# Substitutions in a minibinder against a DUF6984 protein

The target was a DUF6984 domain-containing protein from Segatella oulorum; the sequence used may represent a single domain. Its site spanned a set of β-strands and the neighboring loops, and the starting design was a helical minibinder of 89 residues.

Target sequence: MRSNRKLFKGEIDLIEYLAAEAGYPLHKGWNETIRAYPITKDRIGTIALLINGDKVNLQQESFDIASCKFIDEDNVEVVAYLLVDMNKILCELDLWKVDDSPIIKIPSKEYFNKVPLIE

Starting binder sequence: DVFFKLNPNVSVKREDVEGFTEEEKEAVKKILEKALELVESGEIEELRELERWARKETYRYFLAGVIKDYEGANKVMKVALKYVKLIMQ

Backbone model:
């Protein structure tokens, strides 16, 4: 059973970091109207970003605008991508721990490392 | 001007892999061939799931040392994402 929820602190920190790397402006209070829809089953994982009560659309085309990585508490790398839809509206935060084990904790933002997107 | 034909309706253009190393070109081919298998078998039915899979698979090639750096990984990933969107249409 899946239900929408407020963003966790770590998810907010990741989105702010990634948006800053992408030059994507976030208005004051941006996280107050965005809900997380868990796509993966673990407590910390990939989430769809839903604005103003929108329903998730898993057939919607998405475009990554920034990526970063961090090291989980068990020393395993996690990669994060921030995605927008065709209208440049945030639609997904994709998290992947590279050994496919559950993510334990998103650290404070000084531990995020840029993974540049280049052509 | 075709790098390879993925299926009857989709061909990967040579211009899209211009300047890639041979390892990067091979990664593009293998990623897209596997992506097509996943779609045709019904294992992946949703576009965003296939996109997530393509990002993971590209990064796995980078972790394995087949793709040597982030620049190569990003180039391969962008091409893979372009064409997975086409095979899901």
């Amino acid at each position: 059973m899946r239900s929408n929820r407020k963003l966790f602190k770590g998810e907010i920190d990741l989105i702010e970091y990634l948006a800053a790397e992408a030059g994507y402006p976030l208005h004051k209070g941006w996280n107050e109207t965005i809900r997380a829809y868990p796509i993966t089953k673990d407590r910390i994982g990939t989430i769809a970003l839903l604005i103003n009560g929108d329903k998730v659309n898993l057939q919607q085309e998405s475009f990554d605008i920034a990526s970063c990585k961090f090291i989980d508490e068990d020393n395993v790398e996690v990669v994060a991508y921030l995605l927008v839809d065709m209208n440049k509206i945030l639609c997904e935060l994709d998290l992947w721990k590279v050994d496919d084990s559950p993510i334990i904790k998103i650290p404070s933002k000084e531990y995020f490392n840029k993974v540049p997107l280049i052509e | 001007d075709v790098f390879f034909k993925l299926n009857p309706n989709v061909s990967v253009k040579r211009e899209d892999v211009e300047g890639f190393t041979e390892e990067e070109k091979e990664a593009v081919k293998k990623i897209l061939e596997k992506a097509l298998e996943l779609v045709e078998s019904g294992e992946i039915e949703e576009l965003r799931e296939l996109e997530r899979w393509a990002r993971k698979e590209t990064y796995r090639y980078f972790l394995a040392g087949v793709i040597k750096d982030y620049e190569g990984a990003n180039k391969v990933m962008k091409v893979a994402l372009k064409y997975v969107k086409l095979i899901m249409q």

On the target's strands, acidic D64, E92 and D94 lay among nonpolar and aromatic V79, Y81, L83 and W96. The target loop from N57 to S62 and the tail from V115 to I118 completed the site. The binder addressed these surfaces with helices 2 and 3 and the loop preceding helix 2.

All structures and effects described here were computed from models of the interface, and none was measured. Each variant was made from, and compared with, the best design so far, called the template.

## R52H

The substitution R52H, in binder helix 2, scored far below the template. Arginine had formed a salt bridge with target E92 and rested against D94. Histidine touched target T40 and hydrogen-bonded to T46 and D94, but gave up the bridge. Although binder K56 gained an ion pair with target D100, a short, mostly neutral ring was probably a poor substitute for a long cation beside these carboxylates.

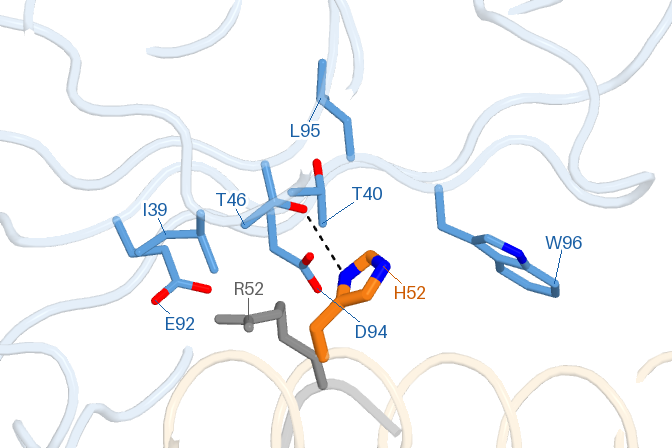
R52H near target T40, T46, E92 and D94, with the old side chain in gray, the new one in orange and target residues in blue. These views use one predicted model apiece and draw its polar contacts as dashes; a bond that most other predictions lack is treated as absent in the text.

## E45S and L63H

Together, E45S in the binder loop and L63H in helix 2 were predicted to destabilize the complex. Serine preserved the main-chain hydrogen bond from position 45 to target Q59. Leucine had sat against target V98, whereas histidine only grazed V98 and E77, and binder R55 lost contact with target L83. Poorer nonpolar packing was a plausible cause, but neither substitution was tested alone.

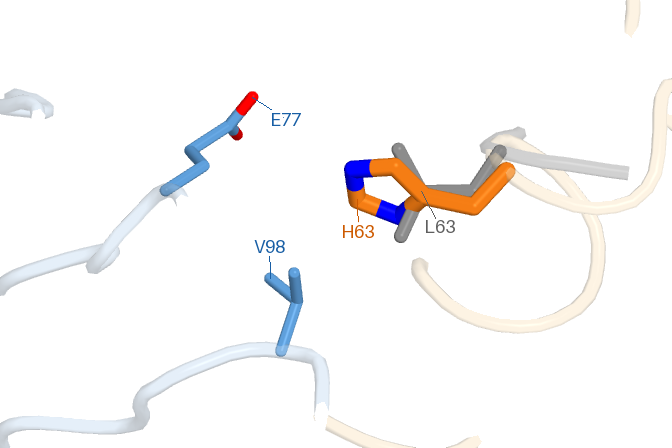
L63H with target E77 and V98.

## L47F

Predicted affinity was lower with L47F, at the start of binder helix 2. Leucine had lain against target Q59 and E61 while its backbone hydrogen-bonded to Q59. Phenylalanine added contact with target Q60 but lacked that bond, suggesting that a bulky ring fitted this polar loop less well.

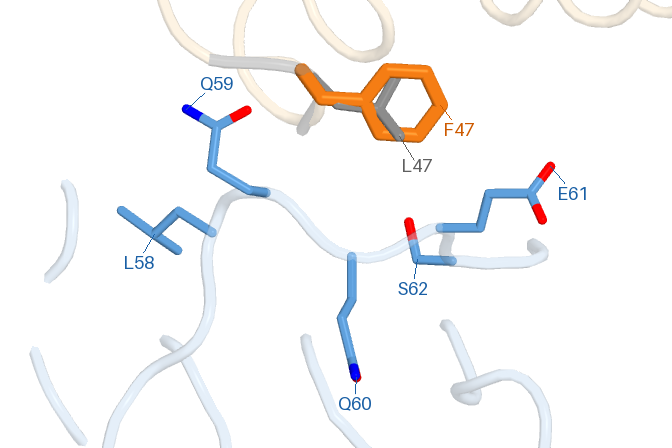
L47F beside target Q59, Q60 and E61.

## K56F

K56F, midway along binder helix 2, was predicted to destabilize the complex severely. Lysine had leaned on target W96, and phenylalanine reached both W96 and Y81. However, neighboring binder R55 lost its salt bridge to target E92. The ring may have disturbed that arginine, which also used Y81, at a cost greater than any gain from aromatic packing.

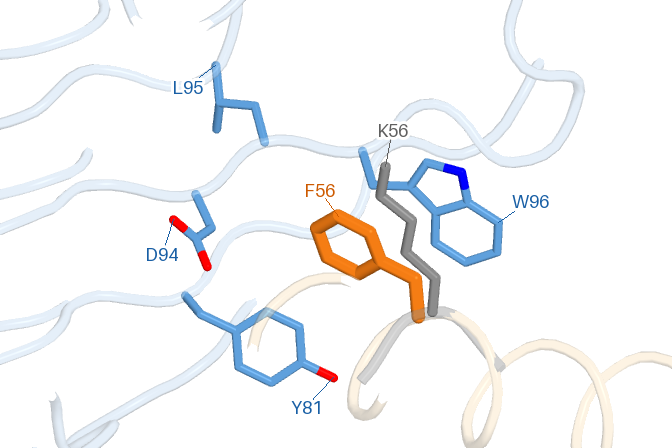
K56F with target Y81 and W96.

## L63F

The L63F variant scored well below the template. Phenylalanine kept leucine's contact with target V98 and extended to W96. Binder Y59 gained contact with target Y81 but lost its hydrogen bond to E77; the binder L47 bond to target Q59 and the binder R55 contact with target L83 also disappeared. These scattered losses suggested that the larger side chain altered how helix 2 was seated.

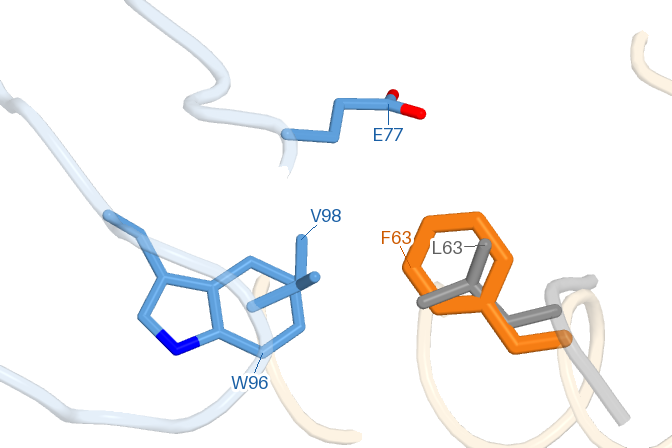
L63F near target E77, W96 and V98.

## R55H

With R55H, predicted affinity fell sharply. From the middle of binder helix 2, arginine had lain across target Y81 and L83 and formed salt bridges with E92 and D94. The histidine variant could not be placed reliably on the target, so its contacts were unknown. Histidine presumably lacked the reach and flexibility to fill this space.

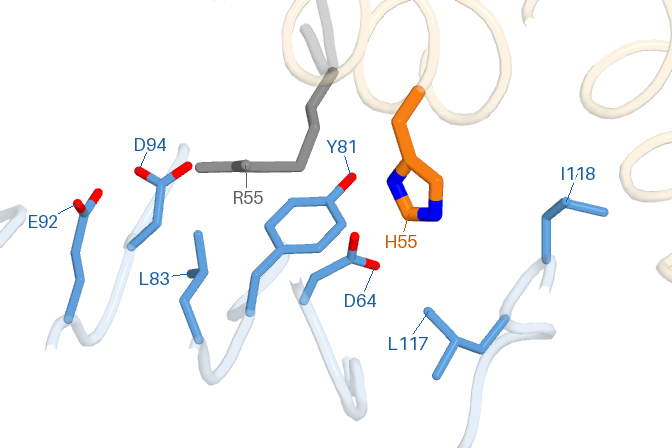
R55H with target Y81, L83, E92 and D94.

## K85N

K85N, in binder helix 3, left predicted affinity essentially unchanged. Lysine had touched target E61 and F63 and hydrogen-bonded to the backbone of S62. Asparagine instead touched and hydrogen-bonded to E61, while binder E51 came close to that like-charged residue. One polar contact apparently replaced another adequately, and the template kept its lysine.

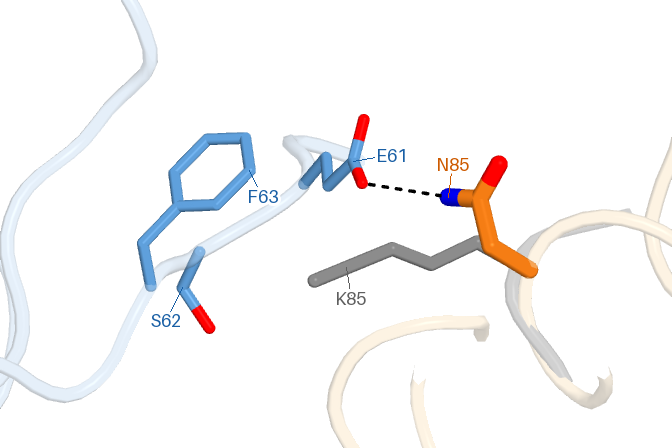
K85N beside target E61, S62 and F63.

## R55M

R55M scored about level with the template and was not adopted. Methionine retained contact with target Y81, though not with L83, and could not form arginine's salt bridges. The binder shifted: its residues 45 to 47 gave up contacts with target L58 and Q59, while its R48 hydrogen-bonded to target S62 and its R52 paired with target D64 and D94. The charge at position 55 thus seemed dispensable when a flexible nonpolar chain covered Y81 and another arginine engaged the acids.

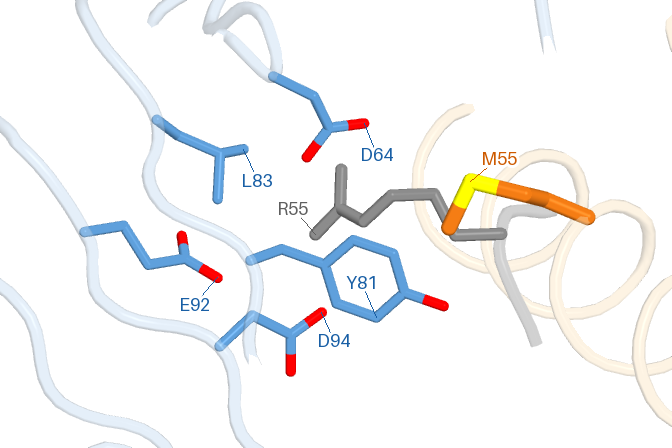
R55M with target D64, Y81, L83, E92 and D94.

## L47Y

Tyrosine at binder position 47, L47Y, lowered predicted affinity. It preserved leucine's contacts with target Q59 and E61, including the backbone hydrogen bond. The losses lay farther away, where binder R55, Y70 and E71 lost interactions with target L83, K69 and I118, respectively. Loss of the Q59 bond therefore could not explain both aromatic variants; more likely, either ring was too bulky for the binder to sit as before.

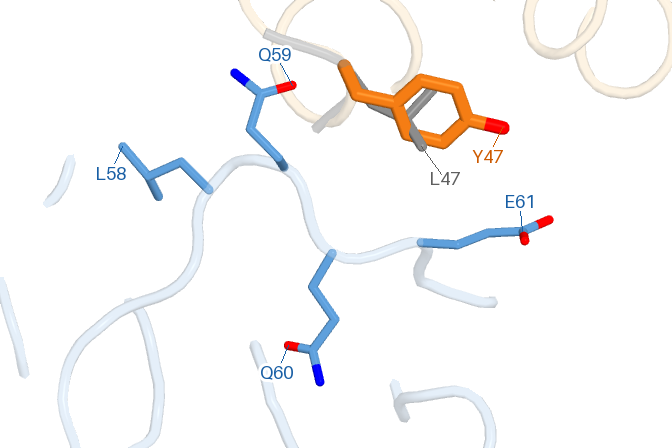
L47Y against the target loop from L58 to E61.

## K85L

The K85L variant scored below the template. Leucine still touched target E61, but lost lysine's contact with F63 and its hydrogen bond to the S62 backbone. Since asparagine had been tolerated, this helix 3 position appeared to need a hydrogen-bonding group more than a positive charge.

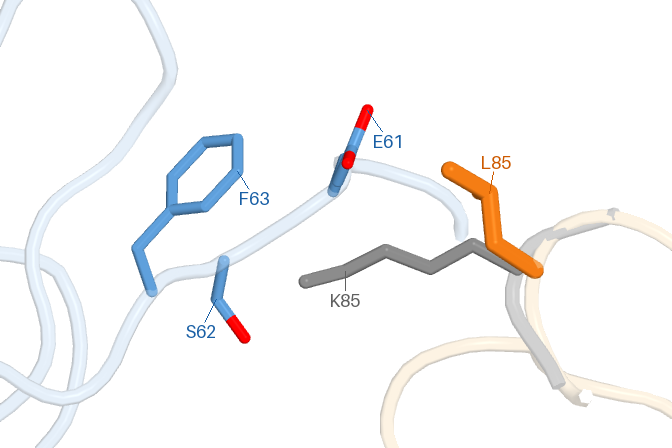
K85L with target E61, S62 and F63.

## R48L and E51D

Combining R48L and E51D in binder helix 2 greatly reduced predicted affinity. R48 had formed a salt bridge with target E92 and hydrogen bonds to N57, L58, Q60 and C91, mostly to their backbones. Binder E51 had hydrogen-bonded to target S62. The variant had no dependable modelled position. Removing the guanidinium group and shortening the acid could each have loosened the hold on the target loop, and this pair did not separate their effects.

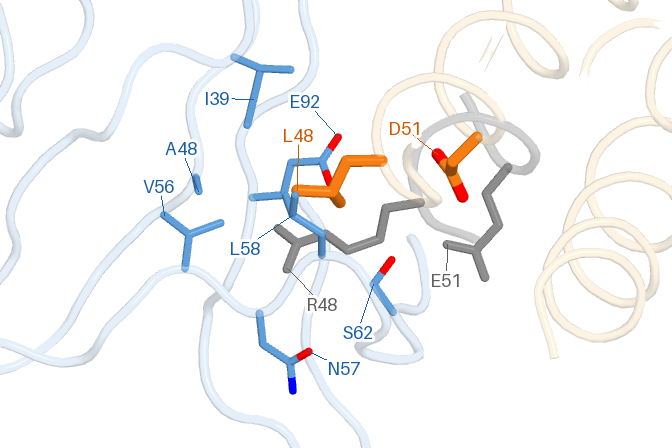
R48L and E51D near target N57, L58, S62 and E92.

## R48W

On its own, R48W was predicted to be strongly destabilizing. The binding arrangement again became too uncertain to assign contacts. Arginine had reached between the target loop around L58 and the strand bearing C91 and E92, a space that may have been too tight for a broad, rigid indole.

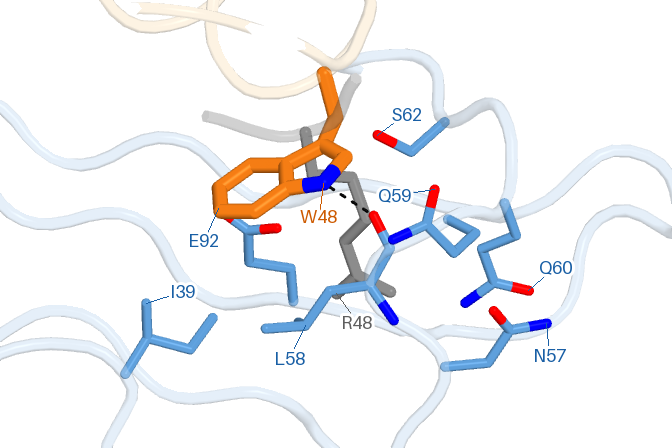
R48W with target N57, L58, Q60 and E92.

## R55Q

R55Q scored far below the template. Glutamine lost arginine's contacts with target Y81, L83, E92 and D94, and only brushed D64. The binder shifted much as it had with methionine, its R52 pairing with target D64 and D94 while its residues 45 to 47 lost contacts with the target loop. A telling difference was that methionine had stayed against Y81, which suggested that nonpolar contact there mattered.

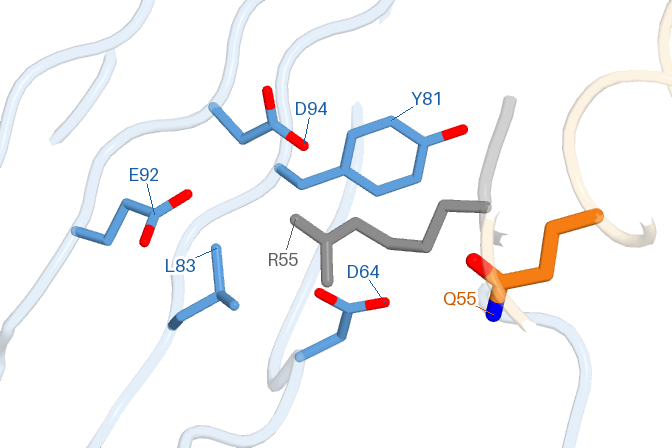
R55Q near target D64, Y81, E92 and D94.

## R55A and N74R

Predicted affinity was much lower when R55A in binder helix 2 accompanied N74R in helix 3. Alanine removed most of the side chain that had covered target Y81. Arginine replaced a compact amide that had hydrogen-bonded to the backbone of target P116 and nestled against L117 and I118. No trustworthy complex emerged, and although the truncation fitted earlier losses at position 55, either substitution could have contributed.

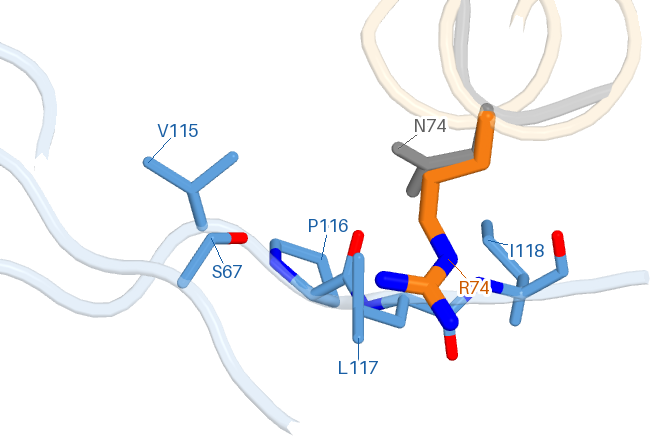
N74R, overlaid on the template's pose, with target P116, L117 and I118.

## L81P

L81P, within binder helix 3, was predicted to destabilize the complex. Leucine had made only glancing contact with target D64, and proline made no consistent target contact. So small a difference explained little. Proline, which lacks a backbone amide hydrogen, may instead have distorted the helix.

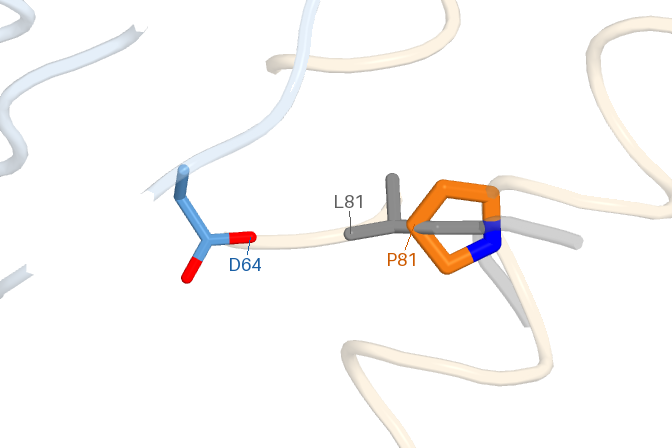
L81P with target D64.

## E24D and E46N

The variant carrying E24D and E46N scored above the template. Position 24, in binder helix 1, had no lasting contact with the target before or after. In the binder loop, asparagine rested on target L58 as glutamate had, while binder R48 and E71 lost packing against target Q60 and I118, respectively. These contacts did not explain the gain. Removing a negative charge near an acidic site might have helped, but neither substitution was isolated. Both passed into the new template.

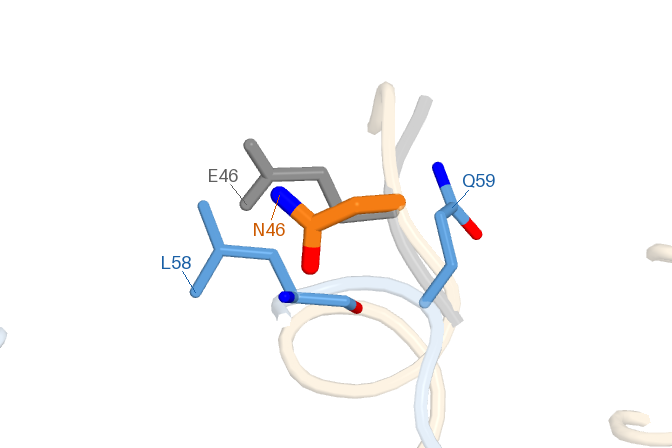
E46N beside target L58 and Q59.

## M77K

M77K, in binder helix 3, was predicted to stabilize the complex and was carried forward. Methionine had touched target Y81 and L117; lysine exchanged those contacts for a salt bridge with target D64. Binder R48 also rearranged, leaving the backbones of target N57 and C91 for contacts with S62 and the Q60 backbone, and binder E51 gained a hydrogen bond to the target S62 backbone. Pairing a previously unmatched carboxylate was the likeliest source of the improvement.

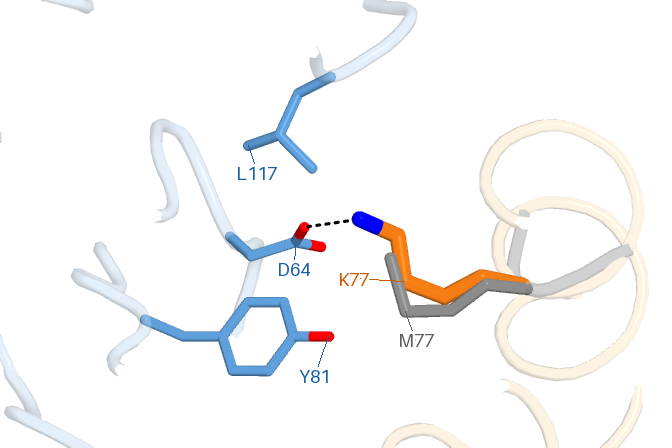
M77K with target D64, Y81 and L117.

## R48L

Made alone in the updated template, R48L had little effect on predicted affinity and was not retained. Leucine lost arginine's hydrogen bonds to target Q60 and its salt bridge with E92, but kept the main-chain bond to L58 and fitted against I39, L58 and E92. Binder R52 switched its salt bridge from target E92 to D94 and hydrogen-bonded to T46. Nonpolar packing apparently compensated for the polar losses. This cast suspicion on E51D in the earlier pair, although the template had also changed since then.

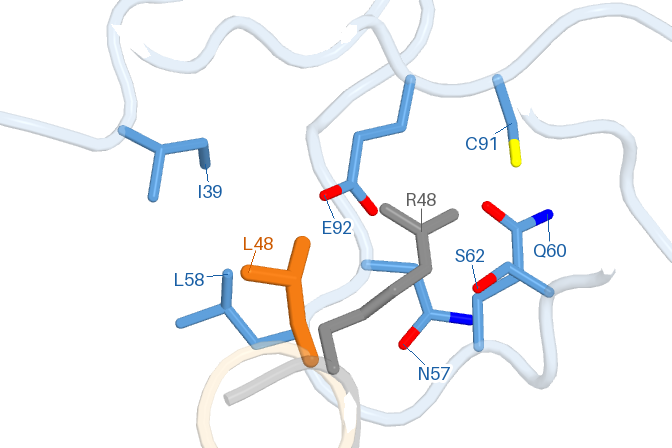
R48L with target I39, L58, Q60 and E92.

## E45R and R55G

E45R in the binder loop, together with R55G in helix 2, scored far below the template. Neither new residue held a stable contact with the target: position 45 lost its backbone bond to target Q59, and position 55 lost target Y81, L83, E92 and D94. The binder shifted, its R52 again pairing with target D64 and D94 as its N46 and L47 lost contacts with the target loop. Glycine left Y81 without that partner and may have weakened the helix, but its effect could not be separated from that of E45R.

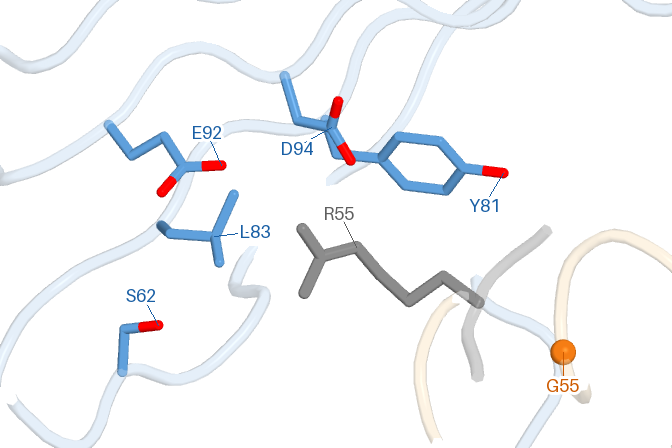
R55G with target Y81, L83, E92 and D94.

## The resulting design

The best design carried E24D, E46N and M77K. It scored far above the starting binder, and its interface was modelled with confidence.

Final binder sequence: DVFFKLNPNVSVKREDVEGFTEEDKEAVKKILEKALELVESGEIENLRELERWARKETYRYFLAGVIKDYEGANKVKKVALKYVKLIMQ

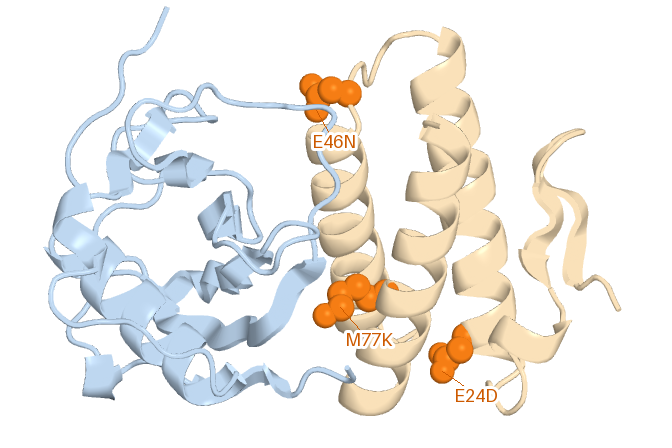
The whole final complex, with the target in pale blue, the binder in pale orange and side chains that differ from the start as orange spheres.

## What the target asks of a binder

The predictions favored long, positively charged binder side chains facing the target's acidic strands: R52 at target E92, R55 at E92 and D94, and K77 at D64. Binder position 55 also appeared to need nonpolar contact with target Y81, which methionine could supply but glutamine did not. At binder position 48, arginine was suitable and leucine was tolerated in the final background.

Around this center, the models favored leucine at binder positions 47 and 63, lysine at 56 against target W96, and a hydrogen-bonding residue at 85. Asparagine at binder position 46 was favored only as tested, alongside D24. Binder E51 held target S62, binder Y59 and R60 covered target W96, and binder Y70, E71 and N74 lined the target's tail, though none of these was tested individually.

The predictions argued against aromatic substitutions at binder positions 47, 48, 56 and 63, histidine at 52 or 55, leucine at 85 and proline at 81. Variants that cut position 55 down to alanine or glycine also fared poorly, though each carried a second substitution. Overall, the modelled site preferred flexible side chains that matched its charges over bulky rings that merely touched more surface.